# Designing a minibinder against a DinB superfamily protein

The target was a DinB superfamily protein.

Target sequence: MITPVLITLFERDLNKLTEEISQYPDDSSLWVVKDGIKNSGGNLCLHLTGNLQHFIGAVLGESGYIRNREAEFNLKNIGKHKLLNEIENTKVAVKDALEQTSKKELEKNYPLPINGETVTTEFYLLSLLAHLSYHTGQINYHRRLLGFPQEQEQEQAKAK

Starting minibinder: MPQRLAGIIYRDNAEFLDFMAYAMERGGPAAEALDVYVTDDDATPEEIEQAMRDMQEEFAEFLEWKRSQ

The two are predicted to dock like this:
């Protein structure tokens, strides 16, 4: 059954997102925008959680989530704790939706047309997984470019 | 099983994933274009067309790179 593999991959990548957000030193650093970057780590996090809660949670899982994509990029100064809680809500929504999605349903067309085109639900979920990985990488670089390296690297530097 | 998105025909899911990995490793425009094309309900027709071009152009580069492997 392919659905447990997808659940595992989304959980792994959402756990990585939690890890990335957790490593910002304070709430304000999440919202810094500097020359050459379009979006803060905080806004990318809001975007990823809104994206997945909508396209997986609401569309496949009928969660009732109502997306506000504009707010994902316009909200600022949300506390880190609230972002981490939103990631947890996203993990639950994704898992719940995919647990009720059979292999046969994955092979059928995703319920929403994409700019007039249709793809299978499985293909669309793979595109969302790629999207999650992409923006999590941008968040990693946003954090590092602001001077907040990976926690493991900080511990190694201290031991010297 | 072939899948069509943004004017690209992917031979199967593996080719799509290989293309996304290619695009993300190079920092090219296709990964951002995918976000716009697939998830941006508010994208203008101009933004959608640009996203399609970005994906199609990078996919052609991906195929050429793949042949050189």
């Amino acid at each position: 059954m392919i659905t447990p593999v997808l659940i595992t991959l989304f959980e792994r990548d959402l756990n990585k997102l939690t890890e990335e957000i957790s490593q910002y030193p304070d709430d304000s650093s999440l919202w810094v925008v500097k020359d050459g970057i379009k979006n803060s780590g905080g806004n990318l996090c809001l975007h990823l959680t809104g994206n997945l809660q909508h396209f997986i949670g609401a569309v496949l899982g009928e969660s009732g989530y109502i997306r506000n994509r504009e707010a994902e990029f316009n909200l600022k100064n949300i506390g880190k704790h609230k972002l981490l809680n939103e990631i947890e809500n996203t993990k639950v929504a994704v898992k719940d939706a995919l647990e009720q999605t059979s292999k046969k349903e994955l092979e059928k067309n995703y319920p929403l047309p994409i700019n007039g085109e249709t793809v299978t639900t499985e293909f669309y979920l793979l595109s969302l997984l790629a999207h999650l990985s992409y923006h999590t990488g941008q968040i990693n670089y946003h954090r590092r470019l602001l001077g907040f390296p990976q926690e493991q690297e900080q511990e190694q530097a201290k031991a010297k | 099983m072939p899948q069509r998105l943004a004017g690209i025909i992917y031979r199967d899911n593996a080719e799509f994933l290989d293309f996304m990995a290619y695009a993300m490793e190079r920092g090219g425009p296709a990964a951002e274009a995918l976000d716009v094309y697939v998830t941006d309900d508010d994208a203008t027709p101009e933004e959608i067309e640009q996203a399609m071009r970005d994906m199609q152009e990078e996919f052609a580069e991906f195929l050429e790179w793949k042949r050189s492997q």

All structures and binding effects described here were computed, not measured.

## The first helix and the surrounding contacts

The first mutant combined R to D at position 4, N to T at position 13 and L to I at position 17. Its binding was expected to be far weaker than that of the starting design, the current lead. No reliable complex emerged. Binder N13 and L17 had both rested against target L126, while binder R4 only grazed the target. The new β-branched side chains may have suited the first helix poorly, but no replacement was tested alone.

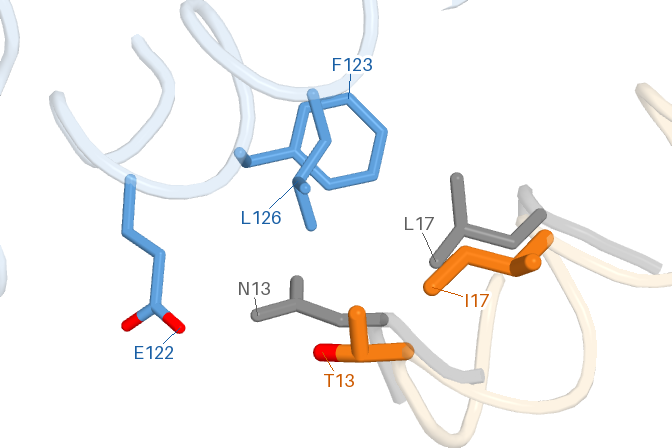
N to T at position 13 and L to I at position 17, overlaid on the earlier pose near target E122, F123 and L126, with old side chains gray, new ones orange and target residues blue. Each close-up shows one of several predicted models, with close polar atoms joined by dashes; only those that persist from model to model count as bonds in the text.

With M to Q at position 20, T to A at position 39 and I to V at position 48, the binder was predicted to bind much more loosely. Its placement became uncertain. The original side chains had touched target A130, F55 and N115, respectively. Each replacement was smaller or more polar, so lost nonpolar packing was a plausible cause.

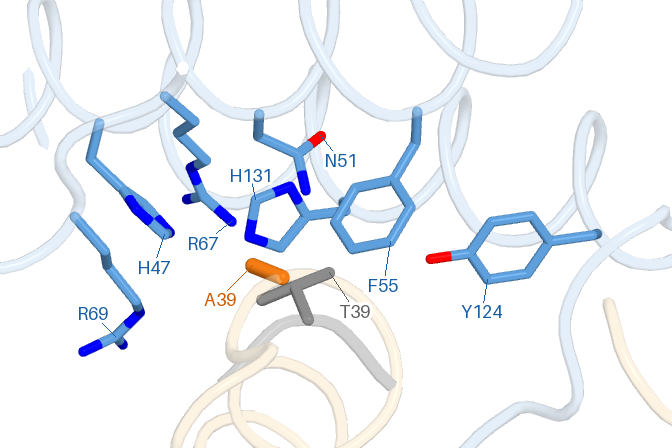
T to A at position 39, with target N51, F55 and R67.

According to the model, L to F at position 5, N to D at position 13 and D to N at position 40 together left binding about the same. Binder F5 kept target V119 and F123 but lost I114. Binder D13 brought a negative charge near target E122, and binder N40 traded a salt bridge with target R69 for a hydrogen bond. New contacts from binder Q3 and M24 may have compensated. The current lead was retained.

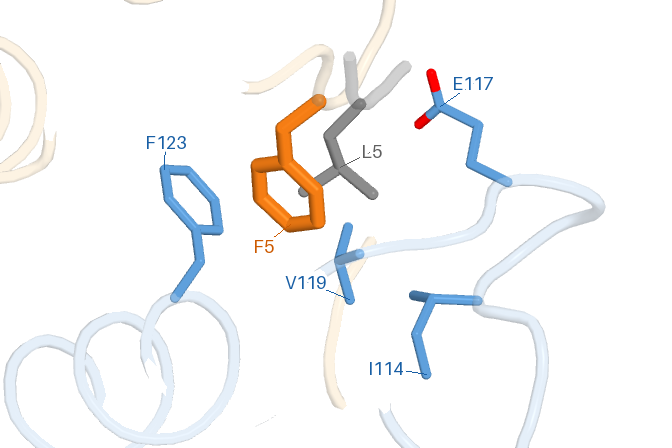
L to F at position 5, with target I114, V119 and F123.

For the mutant carrying R to S at position 4, L to Y at position 34 and D to E at position 35, expected binding was weaker than the current lead's. Yet binder S4 and Y34 gained hydrogen bonds to target E117 and S127, respectively. Binder E35 preserved those to target H47, H131 and H135 and added a salt bridge to R69. Packing against target Y134 and F55, by binder E32 and T39, was lost. Extra polar contacts evidently did not guarantee a better prediction.

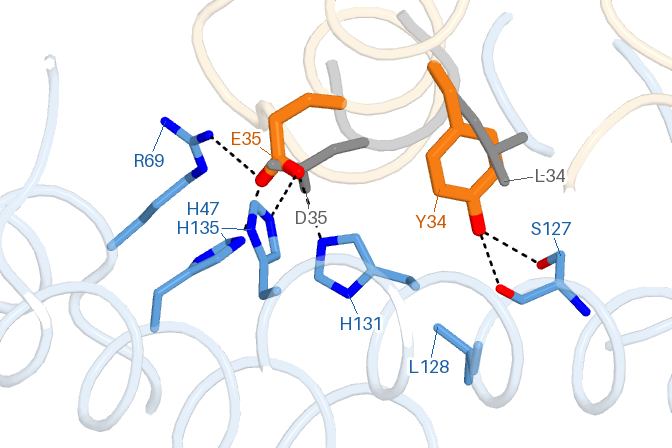
D to E at position 35 and L to Y at position 34, with target H47, R69, S127, H131 and H135.

Combining L to I at position 5, F to M at position 16 and I to P at position 48 gave a much looser predicted binder. The model found no dependable arrangement. Binder L5 and F16 had both met target F123, with F16 also covering L126 and S127. Reshaping that hydrophobic patch could have been costly, as could placing proline in the binder's third helix.

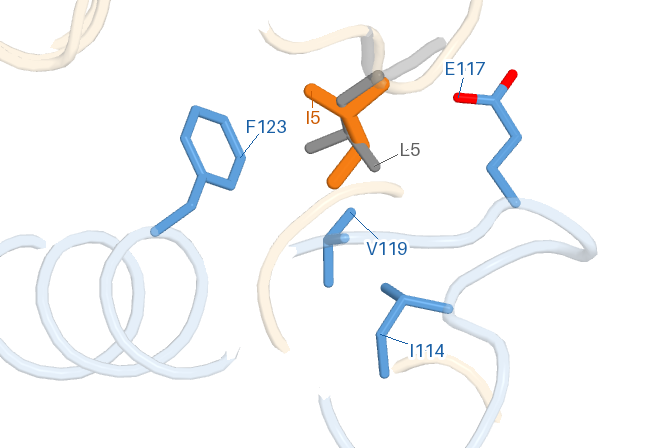
L to I at position 5, with target I114, V119 and F123.

## The second helix and its neighbors

In the model, A to M at position 31 increased binding. The alanine in the binder's second helix had touched only target Y134, whereas methionine also reached A130. Because this replacement stood alone, the gain belonged to it, probably through broader nonpolar packing. This mutant became the current lead.

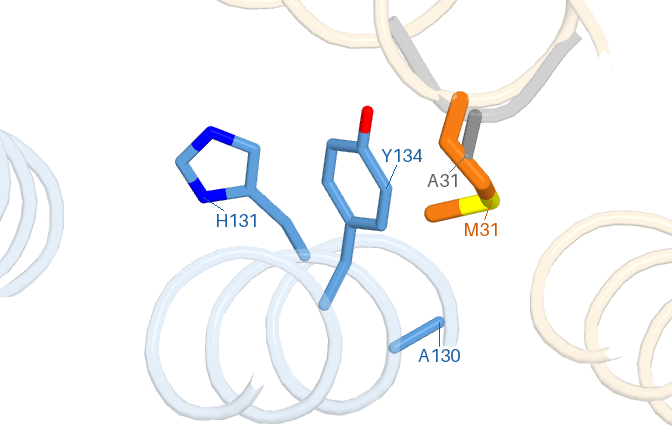
A to M at position 31, with target A130, H131 and Y134.

For M to P at position 31, D to E at position 35 and T to Q at position 39 together, predicted binding was stronger than the current lead's. Binder P31 kept target Y134 but gave up A130, and binder E35 maintained the histidine hydrogen bonds. Binder T39 had made backbone hydrogen bonds to target R67 and R69. The longer Q39 instead hydrogen-bonded to target N51 and lay against F55. The salt bridge from binder D40 to target R69 disappeared, suggesting it was dispensable. Credit could not be divided among the replacements, and all were carried forward in the new lead.

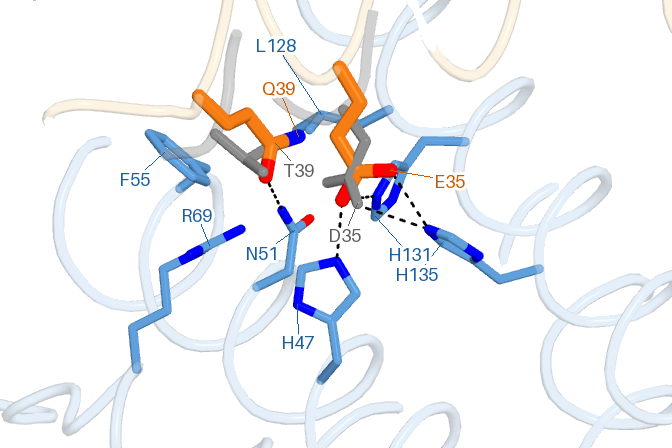
D to E at position 35 and T to Q at position 39, with target H47, N51, F55, H131 and H135.

A mutant with L to I at position 5, F to L at position 16 and L to V at position 34 was predicted to bind far more loosely. It had no trustworthy bound structure. Binder L34 had scarcely reached target S127, whereas L5 and F16 were well engaged. This echoed the earlier mutant altered at positions 5 and 16, though it could not distinguish their contributions or exclude a cost from valine in the helix.

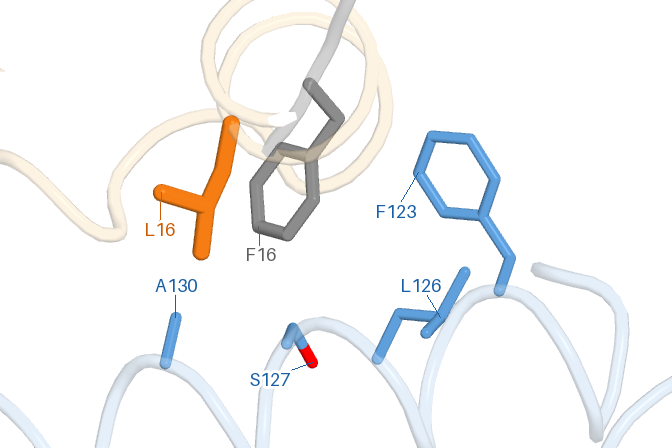
F to L at position 16, with target F123, L126 and S127.

According to the model, L to F at position 5, Y to F at position 10 and E to D at position 35 decreased binding. Binder F10 still touched target F123, while binder F5 gained that residue but lost target I114 and E117. The shorter binder D35 hydrogen-bonded to target H47 and H131 but no longer to H135. Reduced reach may have mattered here, although aspartate had reached H135 in the starting design.

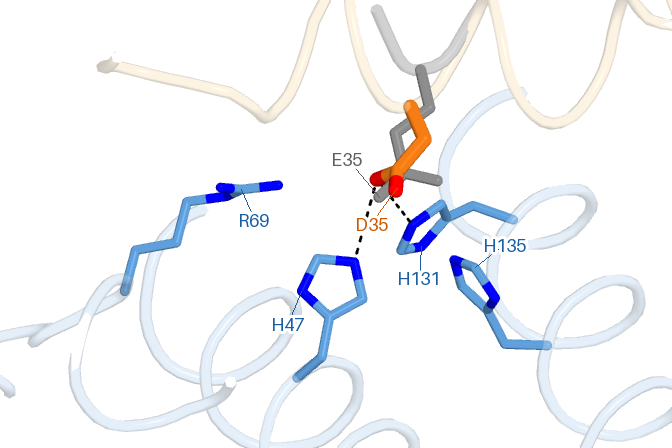
E to D at position 35, with target H47, H131 and H135.

For D to P at position 41, expected binding was on par with the current lead's. The aspartate, in the loop after the binder's second helix, had made no persistent contact. Proline settled against target R69, but that addition apparently counted for little, and the replacement was not kept at this stage.

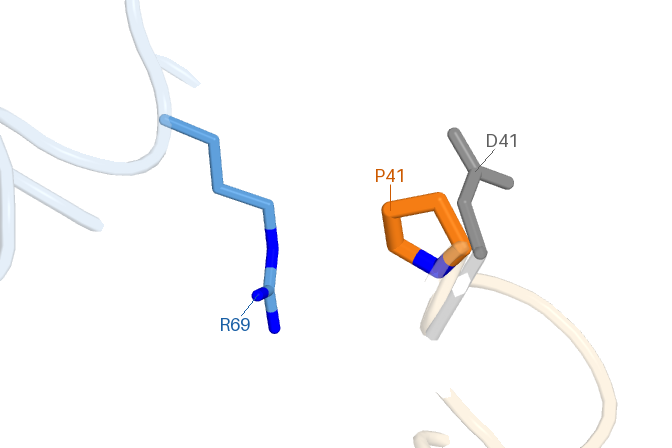
D to P at position 41, with target R69.

## The histidine cluster and the target's loop

With E to V at position 35 alone, the binder was predicted to bind much more loosely. No convincing complex remained. The glutamate had hydrogen-bonded to target H47, H131 and H135, which a short, nonpolar valine side chain could not do. This isolated position 35 as important and suggested that the histidines needed a polar partner within reach.

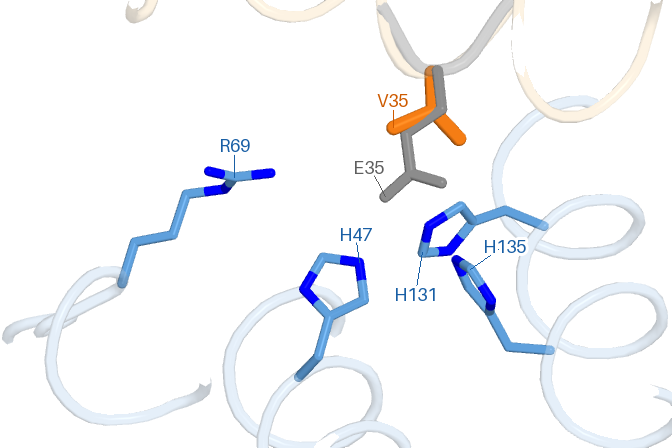
E to V at position 35, overlaid on the earlier pose beside target H47, H131 and H135.

In the model, Q to R at position 3, F to D at position 16 and E to N at position 35 sharply decreased binding. The binder's position could not be established. Binder Q3 had hydrogen-bonded to the backbone of target T120 and touched F123. Aspartate at position 16 would have put charge against a hydrophobic patch, while asparagine at position 35 was shorter than glutamate and uncharged. Any of these changes could have contributed.

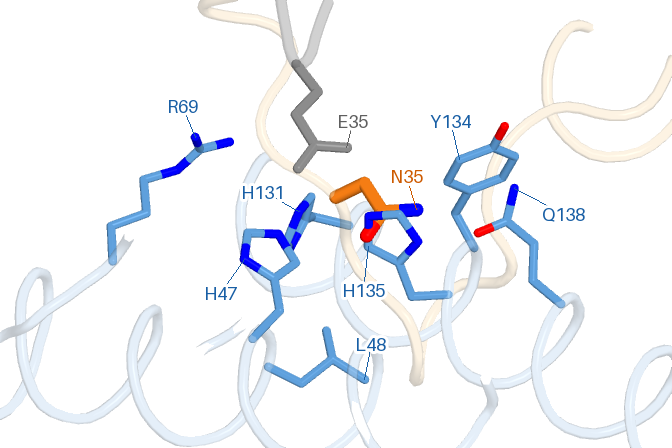
E to N at position 35, overlaid on the earlier pose beside target H47, H131 and H135.

For M to L at position 24, P to I at position 31 and Y to N at position 37, expected binding was far weaker than the current lead's. Binder L24 and I31 both kept target Y134, although L24 lost S133. Binder Y37 had spanned a target loop, lying against I114 and N115 and hydrogen-bonding to N115 and E117. Asparagine retained only N115, making position 37 the likeliest source of the loss.

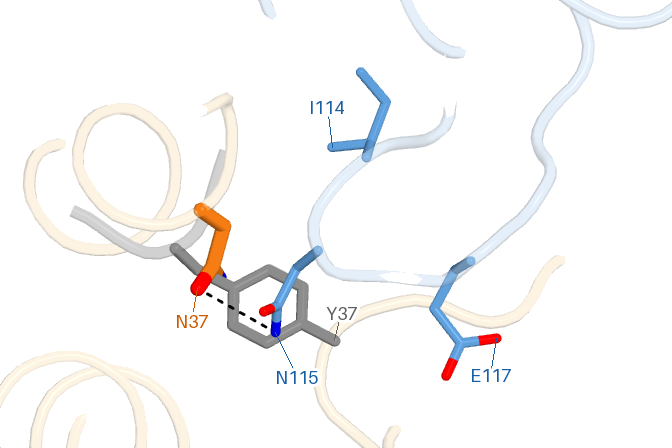
Y to N at position 37, with target I114, N115 and E117.

## The interface edges and center

The combination of Q to R at position 3, A to S at position 6 and N to E at position 13 gave a far looser predicted binder. Its bound orientation was unresolved. Binder A6 had bonded to target E117 through its backbone, which serine could in principle also do. Binder N13 had hydrogen-bonded to target E122, so glutamate risked repulsion. However, aspartate there had been tolerated in an earlier combination, and losing the contacts of binder Q3 was another possible explanation.

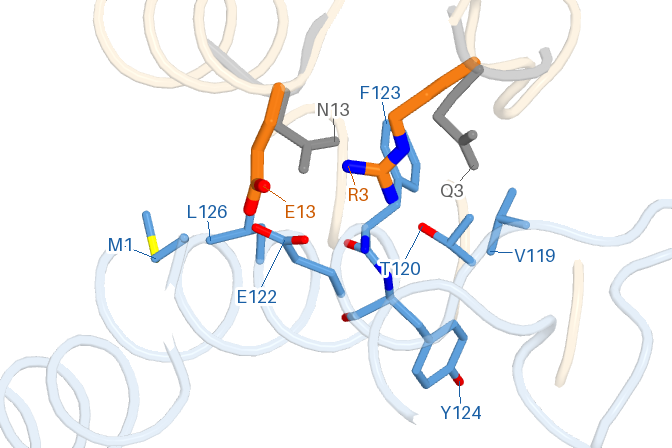
N to E at position 13 and Q to R at position 3, overlaid on the earlier pose near target T120, E122, F123 and L126.

According to the model, I to L at position 9, D to P at position 41 and M to K at position 52 increased binding. Binder P41 again rested against target R69, while positions 9 and 52 made no lasting target contact before or after. Since proline alone had been neutral, the other replacements probably contributed, perhaps through the binder's own fold. The contacts did not explain the gain. This mutant became the current lead.

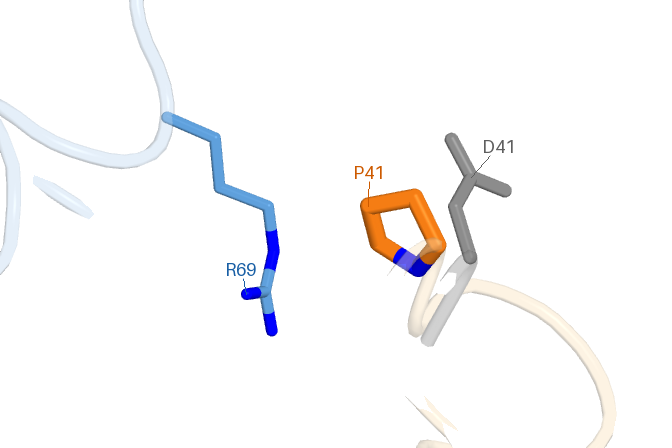
D to P at position 41, with target R69.

For E to Y at position 35, predicted binding was weaker than the current lead's. Tyrosine lay against target H47 and H131 and hydrogen-bonded to R69, but made none of glutamate's hydrogen bonds to the histidines. Its size and hydroxyl may explain why it preserved a bound structure where valine had not, while still falling short of the carboxylate.

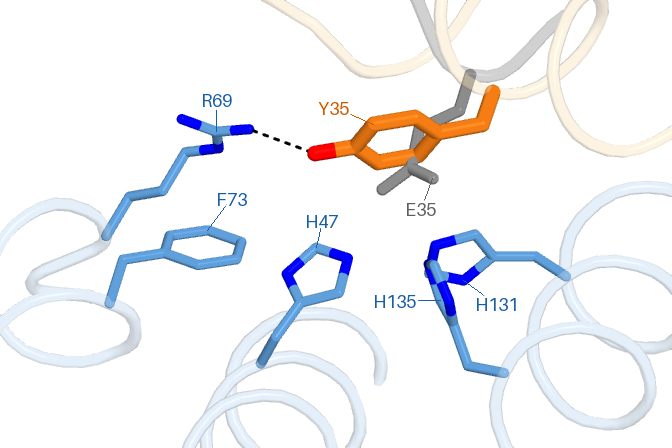
E to Y at position 35, with target H47, R69, H131 and H135.

With Y to V at position 37, the binder was predicted to bind much more loosely. Valine only brushed target N115, and the contacts with target I114 and E117 vanished. Binder L5 gained target F123, apparently without making up the difference. This single replacement supported the inference that the target loop needed tyrosine's reach, ring and hydroxyl, though it did not separate those features.

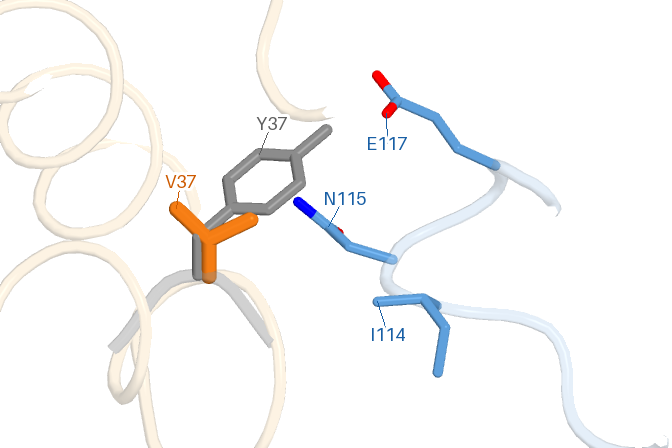
Y to V at position 37, with target I114, N115 and E117.

## What the target asks of a binder

The best design overall carried L9, P31, E35, Q39, P41 and K52 in place of the starting residues. Its modelled interface was confident, and its predicted binding was far stronger than the starting design's.

Final minibinder: MPQRLAGILYRDNAEFLDFMAYAMERGGPAPEALEVYVQDPDATPEEIEQAKRDMQEEFAEFLEWKRSQ

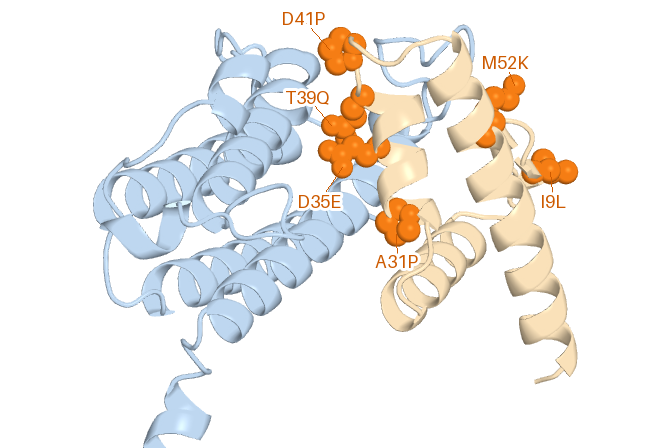
The whole final complex, with the target pale blue, the binder pale orange and side chains that differ from the start as orange spheres.

The predictions most clearly favored two anchors on the binder's second helix: a carboxylate at position 35, glutamate in the best design, facing target H47, H131 and H135, and tyrosine at position 37 spanning target I114, N115 and E117. They also favored nonpolar packing from position 31 against target Y134.

Evidence from combined replacements supported a long polar Q39 beside target N51 and F55. It also favored keeping binder Q3, L5 and F16 along the surface around target V119 and F123, and an uncharged N13 beside target E122.

The predictions argued against valine or tyrosine at position 35, small side chains at position 37 and, less directly, losing the aromatic ring at position 16. Extra contacts with target R69 were not enough on their own to improve predicted binding.